# Mutating a minibinder against a Nannocystis Roadblock/LAMTOR2 protein

The surface this binder covers is an exposed β-strand edge with a helix on either side. One helix offers a hydrophobic patch bordered by arginines, while the other mixes nonpolar and charged side chains. The target is a Roadblock/LAMTOR2 domain-containing protein from Nannocystis, and the binder has 79 residues. All structures and binding effects here come from computation, not measurement.

Target: MAEIFSGFSEFGRVLADYITREAAARGAVLSDDQGDAVDLAFDEARTTALEVQILGAQLDRAAERLSSWFQDRSRGPCEILIEASHGRLCCAFVGGAYVLAVVSEPAQGDDEARTAEAERVLAGFRDLRRDIEALLQA

Starting binder: MRVNVPVLNEDGEFEDVEADLDVYYSSDGDLIYEVDVSDDYSIFFSRHYPDEEVEAVREGNYLFIYTSSGELLAKVFIV

Predicted structure:
């Protein structure tokens, strides 16, 4: 049973709910346009508030750079997943200039299993983004 | 297809590296842009476009992705 720090606000509760239902997720953070955490949630056994805050600031820079490279003209939100040998990182812009980010354990399995898992993770992350978007509009 | 993609290096700076781009729909109907940098490093971009058909057209150093109605969705730089 994971011990989840659930933040300080409704944002934190929504982030914590995501970590609870997504077992591989270690931490999640919502950052403003300066890279500062608005709220965060994390599994206390696997990471710390500081590590998640640093991740948020780094992923803010990455989301901006990768979005600029991507040049997608649909104007809709885009979810980004970075898979590396030591972990997975999801990020997306939400509510304009806010950045939503999640750090997770690395993917397991063969190429087919990892691709299916990536698709599942991206869909779930989109649901989280939509939940956060709703709170920002409330 | 070969692209150059920015990757954050150990010094905290972005570095353009060559990678393979594949574009496909997920089982949930999301348009996925998969960028494979190495066996251990991939970047996925996901857009939710259920029930749309898309076509990819390469012109020069760019890959253009259109809807069946002709709307330009994306323009991606390729090598």
């Amino acid at each position: 049973m994971a011990e989840i720090f659930s933040g300080f606000s409704e944002f934190g509760r929504v982030l914590a709910d995501y970590i609870t239902r997504e077992a591989a997720a270690r931490g999640a953070v919502l950052s403003d346009d300066q890279g500062d955490a608005v709220d965060l949630a994390f599994d206390e056994a696997r990471t710390t508030a500081l590590e998640v805050q640093i991740l948020g600031a780094q992923l803010d820079r990455a989301a901006e750079r990768l979005s600029s490279w991507f040049q997608d003209r649909s104007r809709g939100p885009c979810e980004i997943l970075i898979e590396a040998s030591h972990g997975r990182l999801c990020c997306a812009f939400v509510g304009g200039a806010y950045v939503l980010a999640v750090v997770s354990e690395p993917a397991q399995g063969d190429d087919e299993a990892r691709t299916a898992e990536a698709e599942r993770v991206l869909a779930g992350f989109r649901d989280l983004r939509r939940d956060i978007e709703a709170l920002l509009q409330a | 297809m070969r692209v150059n993609v920015p990757v954050l290096n150990e010094d905290g700076e972005f570095e353009d590296v060559e990678a393979d781009l594949d574009v496909y729909y997920s089982s949930d109907g999301d348009l996925i842009y998969e960028v494979d940098v190495s066996d251990d490093y991939s970047i996925f971009f996901s857009r939710h476009y259920p029930d749309e058909e898309v076509e990819a057209v390469r012109e020069g150093n760019y890959l253009f992705i259109y809807t069946s109605s002709g709307e330009l969705l994306a323009k991606v730089f390729i090598v």

The binder's fourth strand pairs with the target's edge, making backbone hydrogen bonds to target E79, L81 and E83. Its first two strands cover the helix carrying target R65, L66 and W69. Each variant is built on the baseline, the best design so far, and compared with it.

1. S26T+S42I+F44Y changes a serine against target E119 and two pairing-strand residues: S42 bonds to target E83, and F44 touches target L81, E83, A118 and L122. Predicted affinity goes up, and this becomes the baseline. The new residues keep those contacts. Isoleucine and threonine favor strands and may steady the sheet, but no single mutation can take the credit.

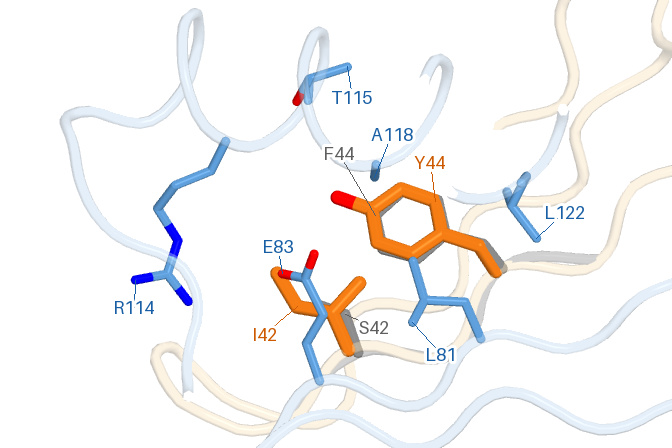
F44Y and S42I near target L81, E83, A118 and L122, with old side chains gray, new ones orange and target residues blue. Each close-up shows one of several predicted models, with close polar atoms joined by dashes; the text follows the consensus of the predictions, so the two can differ.

2. T67S trims a sixth-strand residue that only grazes target R75. Computationally, this binder compares favorably with the baseline, so the mutation is kept. S67 has no lasting target contact, while binder H48 now rests against target R126. The contacts offer no clear explanation for the gain.

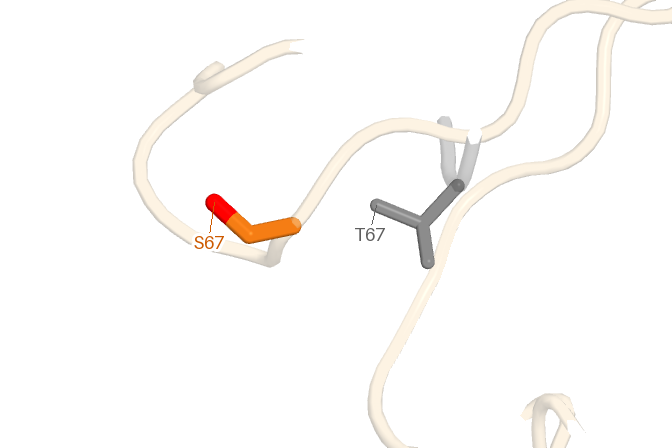
T67S, with the old binder overlaid on the new pose and no target residue close enough to draw.

3. N4E+Y33F+R47F alters N4, whose backbone bonds to target W69; Y33, against target F70 and R73; and R47, which lies along target F70, G76 and P77 and bonds to the backbone of target R75. The expected effect on affinity is detrimental. E4 keeps its bond, but F33 loses target R73 and F47 loses the loop hydrogen bond. Removing polar groups beside this loop may be the cost.

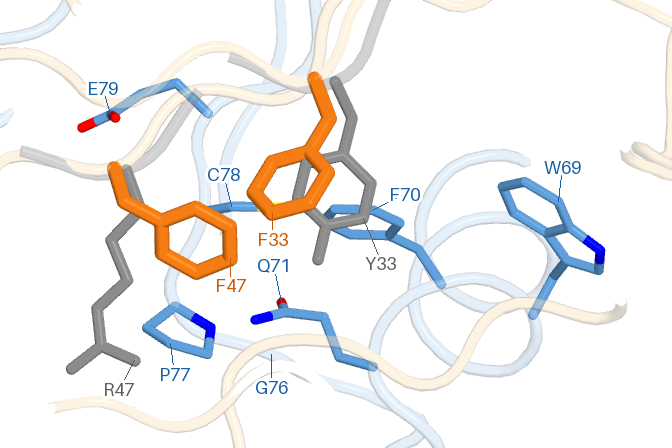
R47F and Y33F beside target F70, Q71 and C78.

4. F14R replaces a second-strand ring lying across target R61, A62 and R65. The binder's modelled hold on the target is much weaker. R14 only brushes target R65, and binder D16 loses its salt bridge to that residue. A positive charge is probably unwelcome between arginines whose nonpolar stems suited the ring.

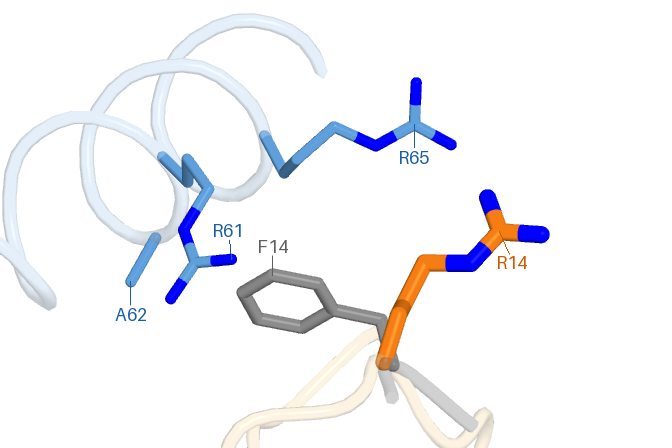
F14R with target R61, A62 and R65.

5. P6Y+E13D+D30Q changes a proline nestled against target R65, L66 and W69, a glutamate without a regular partner, and an aspartate salt-bridged to target R126. Computed affinity decreases sharply from the baseline. Q30 hydrogen-bonds to target E119 and R126, but Y6 retains only target R65, and the salt bridges from binder positions 16 and 30 disappear. The new bonds apparently cannot repay the lost packing and charge pairing.

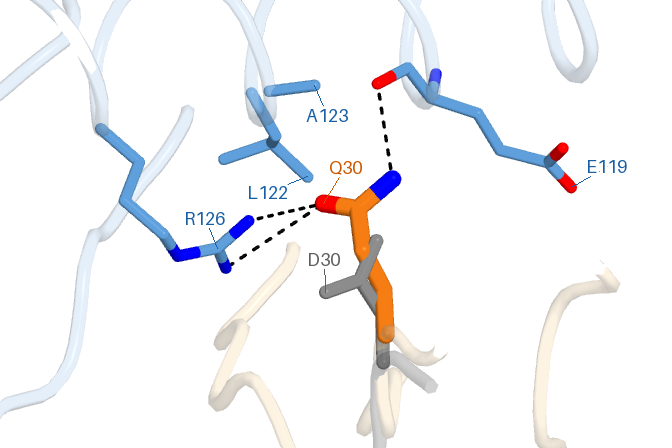
D30Q among target E119, L122, A123 and R126.

6. I32Y+Y33E+D40F involves I32, at the fringe of target L122; Y33, on target F70 and R73; and loop residue D40, backbone-paired with target S85. Under these mutations, predicted affinity drops steeply. The binder cannot be placed reliably, so there are no new contacts to explain the loss.

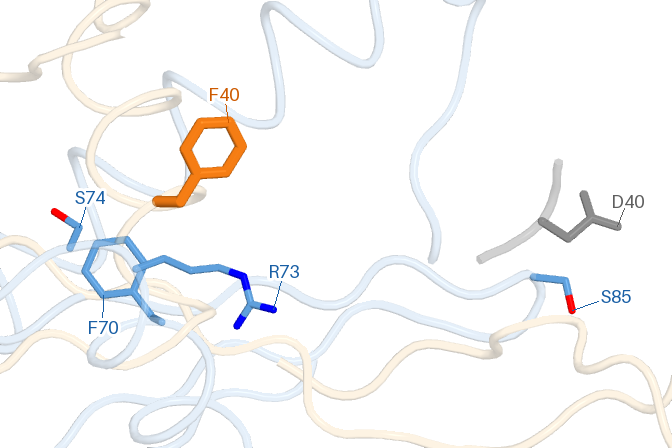
D40F overlaid on the earlier design's pose, with target F70, R73, S74 and S85.

7. R47F, now alone, removes the fourth-strand arginine that bonds to the backbone of target R75. Predicted affinity goes far down. The ring touches target F70, P77 and C78 but cannot donate a hydrogen bond, which suggests that nonpolar contact alone serves this loop poorly.

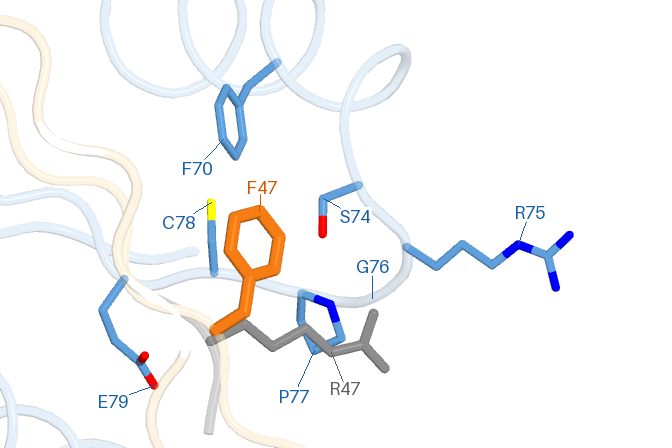
R47F beside target F70, R75, P77 and C78.

8. H48D puts an acid in place of the fourth-strand histidine resting on target R126. Computationally, this variant binds much less favorably than the baseline. Yet D48 forms salt bridges with target R126 and R130, so the contacts do not explain the result. One possibility is that stripping water from the carboxylate costs more than the bridges return.

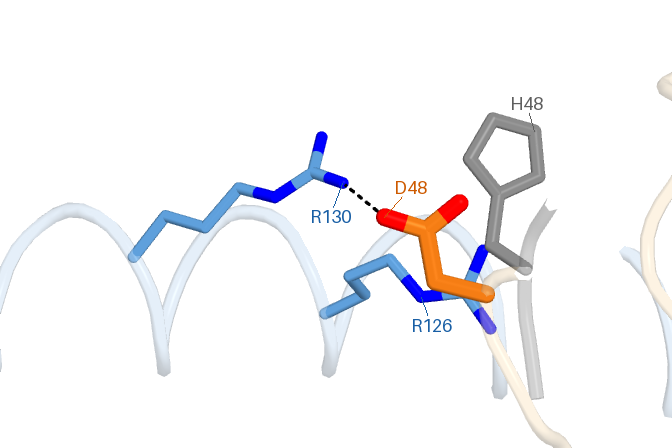
H48D with target R126 and R130.

9. P6F changes just the first-strand proline seated against target R65, L66 and W69. The expected effect on affinity is strongly detrimental. No dependable binding arrangement emerges. As with tyrosine earlier, the ring may be too large for the site, or the strand may need proline's backbone constraint.

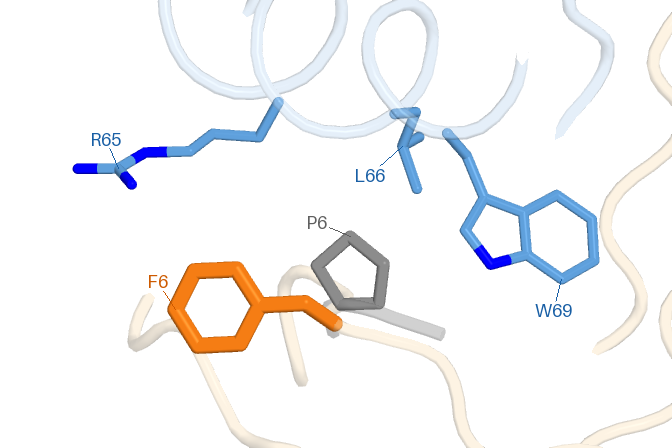
P6F with target R65, L66 and W69.

10. D16N+Y33M+H48N alters the salt bridge to target R65, the ring on target F70 and R73, and the histidine on target R126. The binder's predicted hold is weaker. N16 scarcely reaches target R65, M33 keeps only target F70, and N48 stays on target R126. The lost charge pair is a plausible contributor, though it is not tested alone.

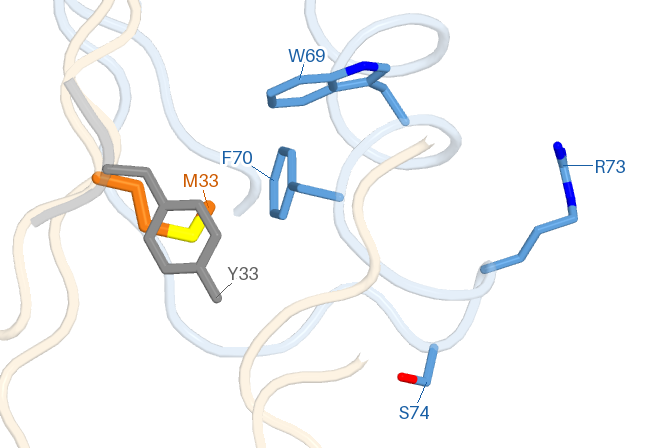
Y33M near target W69, F70, R73 and S74.

11. Y44L+R47Y+V76I changes Y44, on target L81, E83 and A118; R47, along the target loop; and V76, which has no stable contact. Relative to the baseline, modelled affinity decreases greatly. The binder shifts position, L44 keeps only target L81, and Y47 lacks the bond to target R75. I76 reaches target F70, apparently too little to compensate.

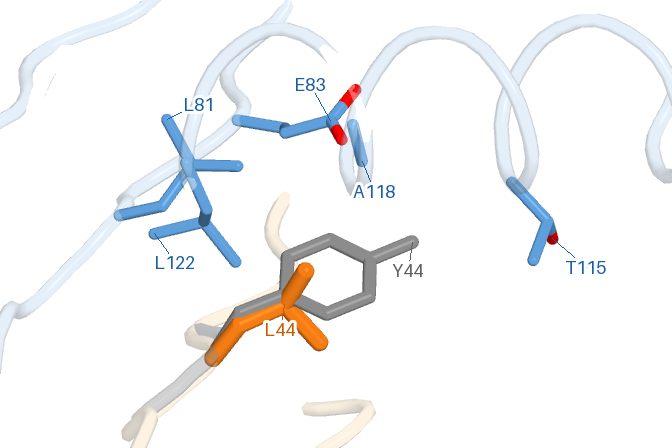
Y44L among target L81, E83, A118 and L122.

12. G12N+F14M+L31E replaces a glycine skimming target R61, the ring across target R61, A62 and R65, and a leucine with no persistent partner. Under this combination, computed affinity goes down. M14 keeps target A62 and R65 but loses R61, while N12 and E31 make only glancing contacts. Methionine may cover this helix less fully than a flat ring does.

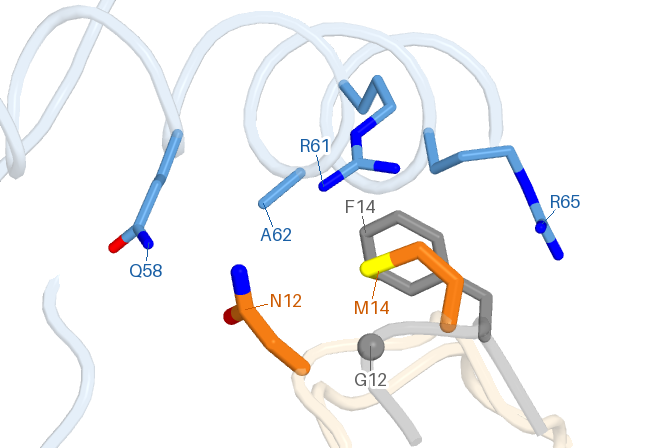
F14M and G12N near target Q58, R61, A62 and R65.

13. Y44K swaps out the pairing-strand tyrosine that touches target L81, E83 and A118. Predicted affinity falls a long way. K44 keeps its backbone bond and packing with target L81 but, like leucine, loses target E83 and A118. An aromatic ring seems better able to span the target's strand and neighboring helix.

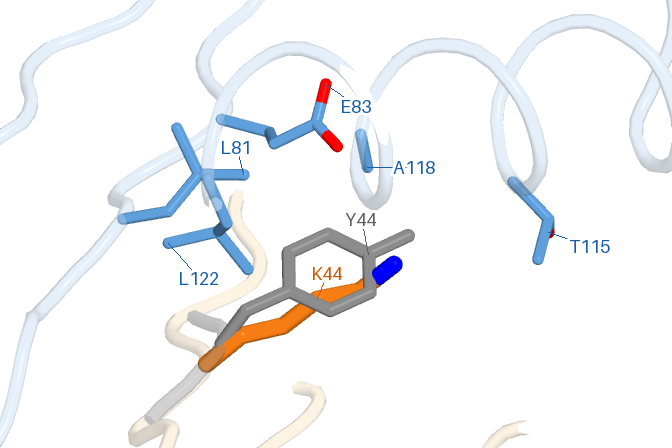
Y44K among target L81, E83, A118 and L122.

14. P6Y+D40N+H48L changes the proline on target R65, L66 and W69, the aspartate paired with target S85, and the histidine against target R126. In the computation, this binder compares very unfavorably with the baseline. Its placement is too uncertain to read contacts from. The result fits the earlier proline replacements, although the other mutations may contribute.

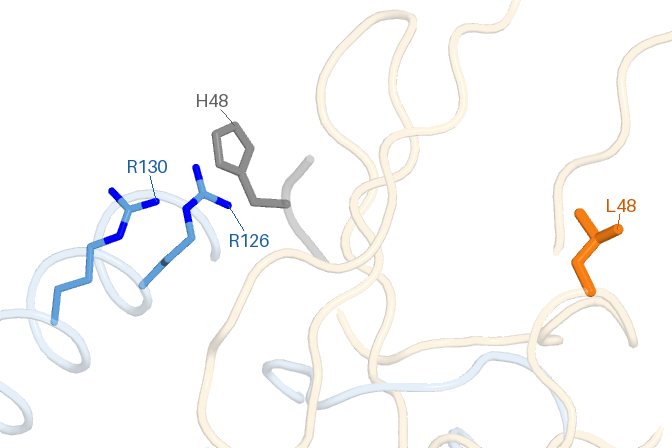
H48L overlaid on the earlier design's pose, with target R126 and R130.

15. P6L+L31K+Y49H alters that same proline, along with L31, which lacks a steady partner, and loop residue Y49, which brushes target S74 and R75. The predicted effect on affinity is severely detrimental. Again no trustworthy complex is found. Leucine is not aromatic, so losing proline itself may be the shared problem.

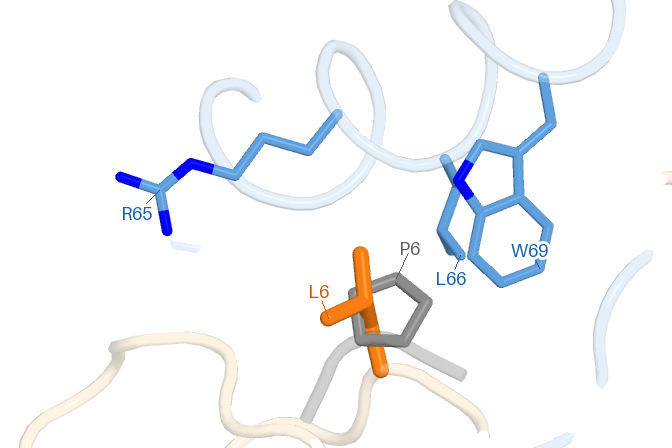
P6L with target R65, L66 and W69.

16. F14V+T26V+R47M replaces the ring on target R61, A62 and R65, the threonine on target E119, and the arginine bonded to the target loop. The binder's computed hold loosens. V14 reaches only target R65, V26 hardly meets target E119, and M47 follows the loop without the hydrogen bond. Any of these losses could matter.

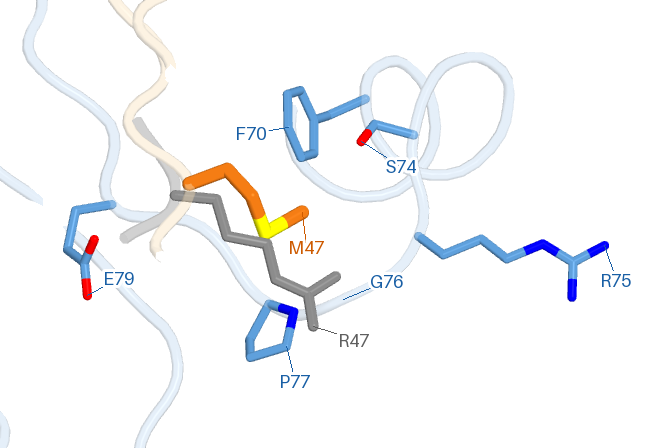
R47M along target F70, R75, G76 and P77.

17. V5I+F45M+V79L changes V5, on target W69; F45, against target L66, W69, F70 and I80; and the terminal valine, which has no regular contact. Predicted affinity increases over the baseline, and all three are carried forward. I5 adds target L66, M45 adds target C78, and L79 stays free. Binder K75 also pairs backbones with target Q71. A closer fit to the hydrophobic patch is plausible, though individual contributions are unresolved.

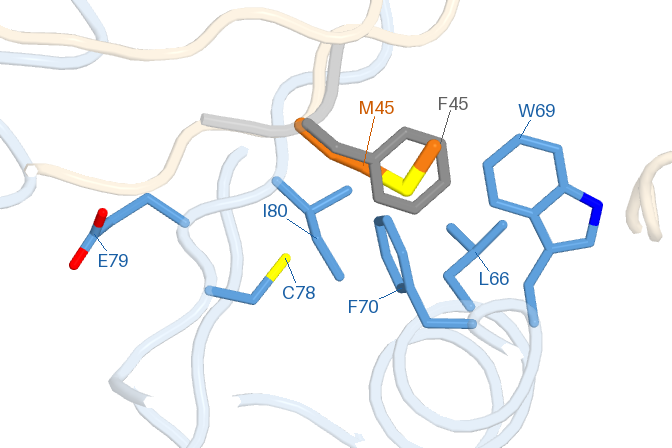
F45M among target L66, W69, F70, C78 and I80.

18. D30N+D40L+L73F alters the aspartate bridged to target R126, the aspartate paired with target S85, and a leucine grazing target R75. Under these mutations, expected affinity goes sharply down. With no credible bound structure, the cause is unclear, although asparagine cannot preserve the salt bridge.

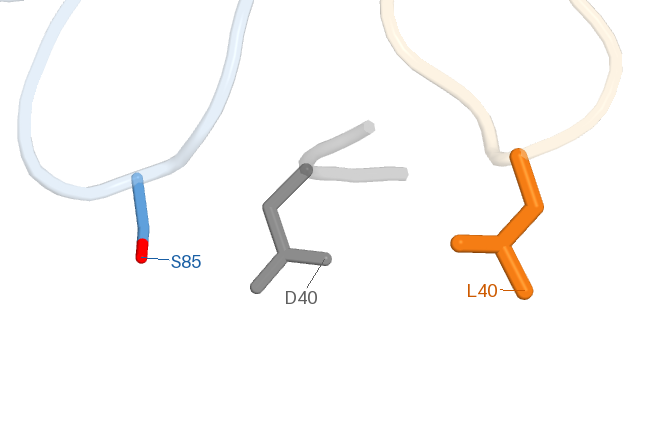
D40L overlaid on the earlier design's pose, with target S85.

The best design is variant 17, which carries V5I+S26T+S42I+F44Y+F45M+T67S+V79L. It is predicted to bind far better than the starting binder, and its interface is modelled with confidence.

Final binder: MRVNIPVLNEDGEFEDVEADLDVYYTSDGDLIYEVDVSDDYIIYMSRHYPDEEVEAVREGNYLFIYSSSGELLAKVFIL

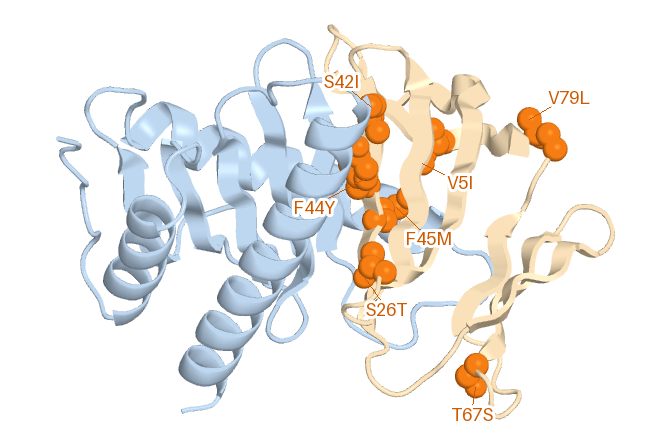
The final complex, with the target pale blue, the binder pale orange and side chains that differ from the start as orange spheres.

The predictions favor a binder that pairs its backbone with the target's strand edge, through binder positions 40, 42, 44 and 46, and covers the surface on both sides. On one side, hydrophobic I5 and M45 and compact P6 meet target L66 and W69, while aromatic F14 lies across target R61, A62 and R65. On the other, an aromatic residue at binder position 44 reaches from target L81 to A118.

Around the rim, they favor acids at binder positions 16 and 30, facing target R65 and R126, plus binder Y33 and D40, though these four were changed only in combinations. Single mutations support arginine at 47, even though its loop contacts vary between models, and histidine at 48. The models argue against replacing P6 with anything bulkier, putting a positive charge at 14 or 44, placing an aromatic ring at 47, or assuming that an added salt bridge means tighter binding.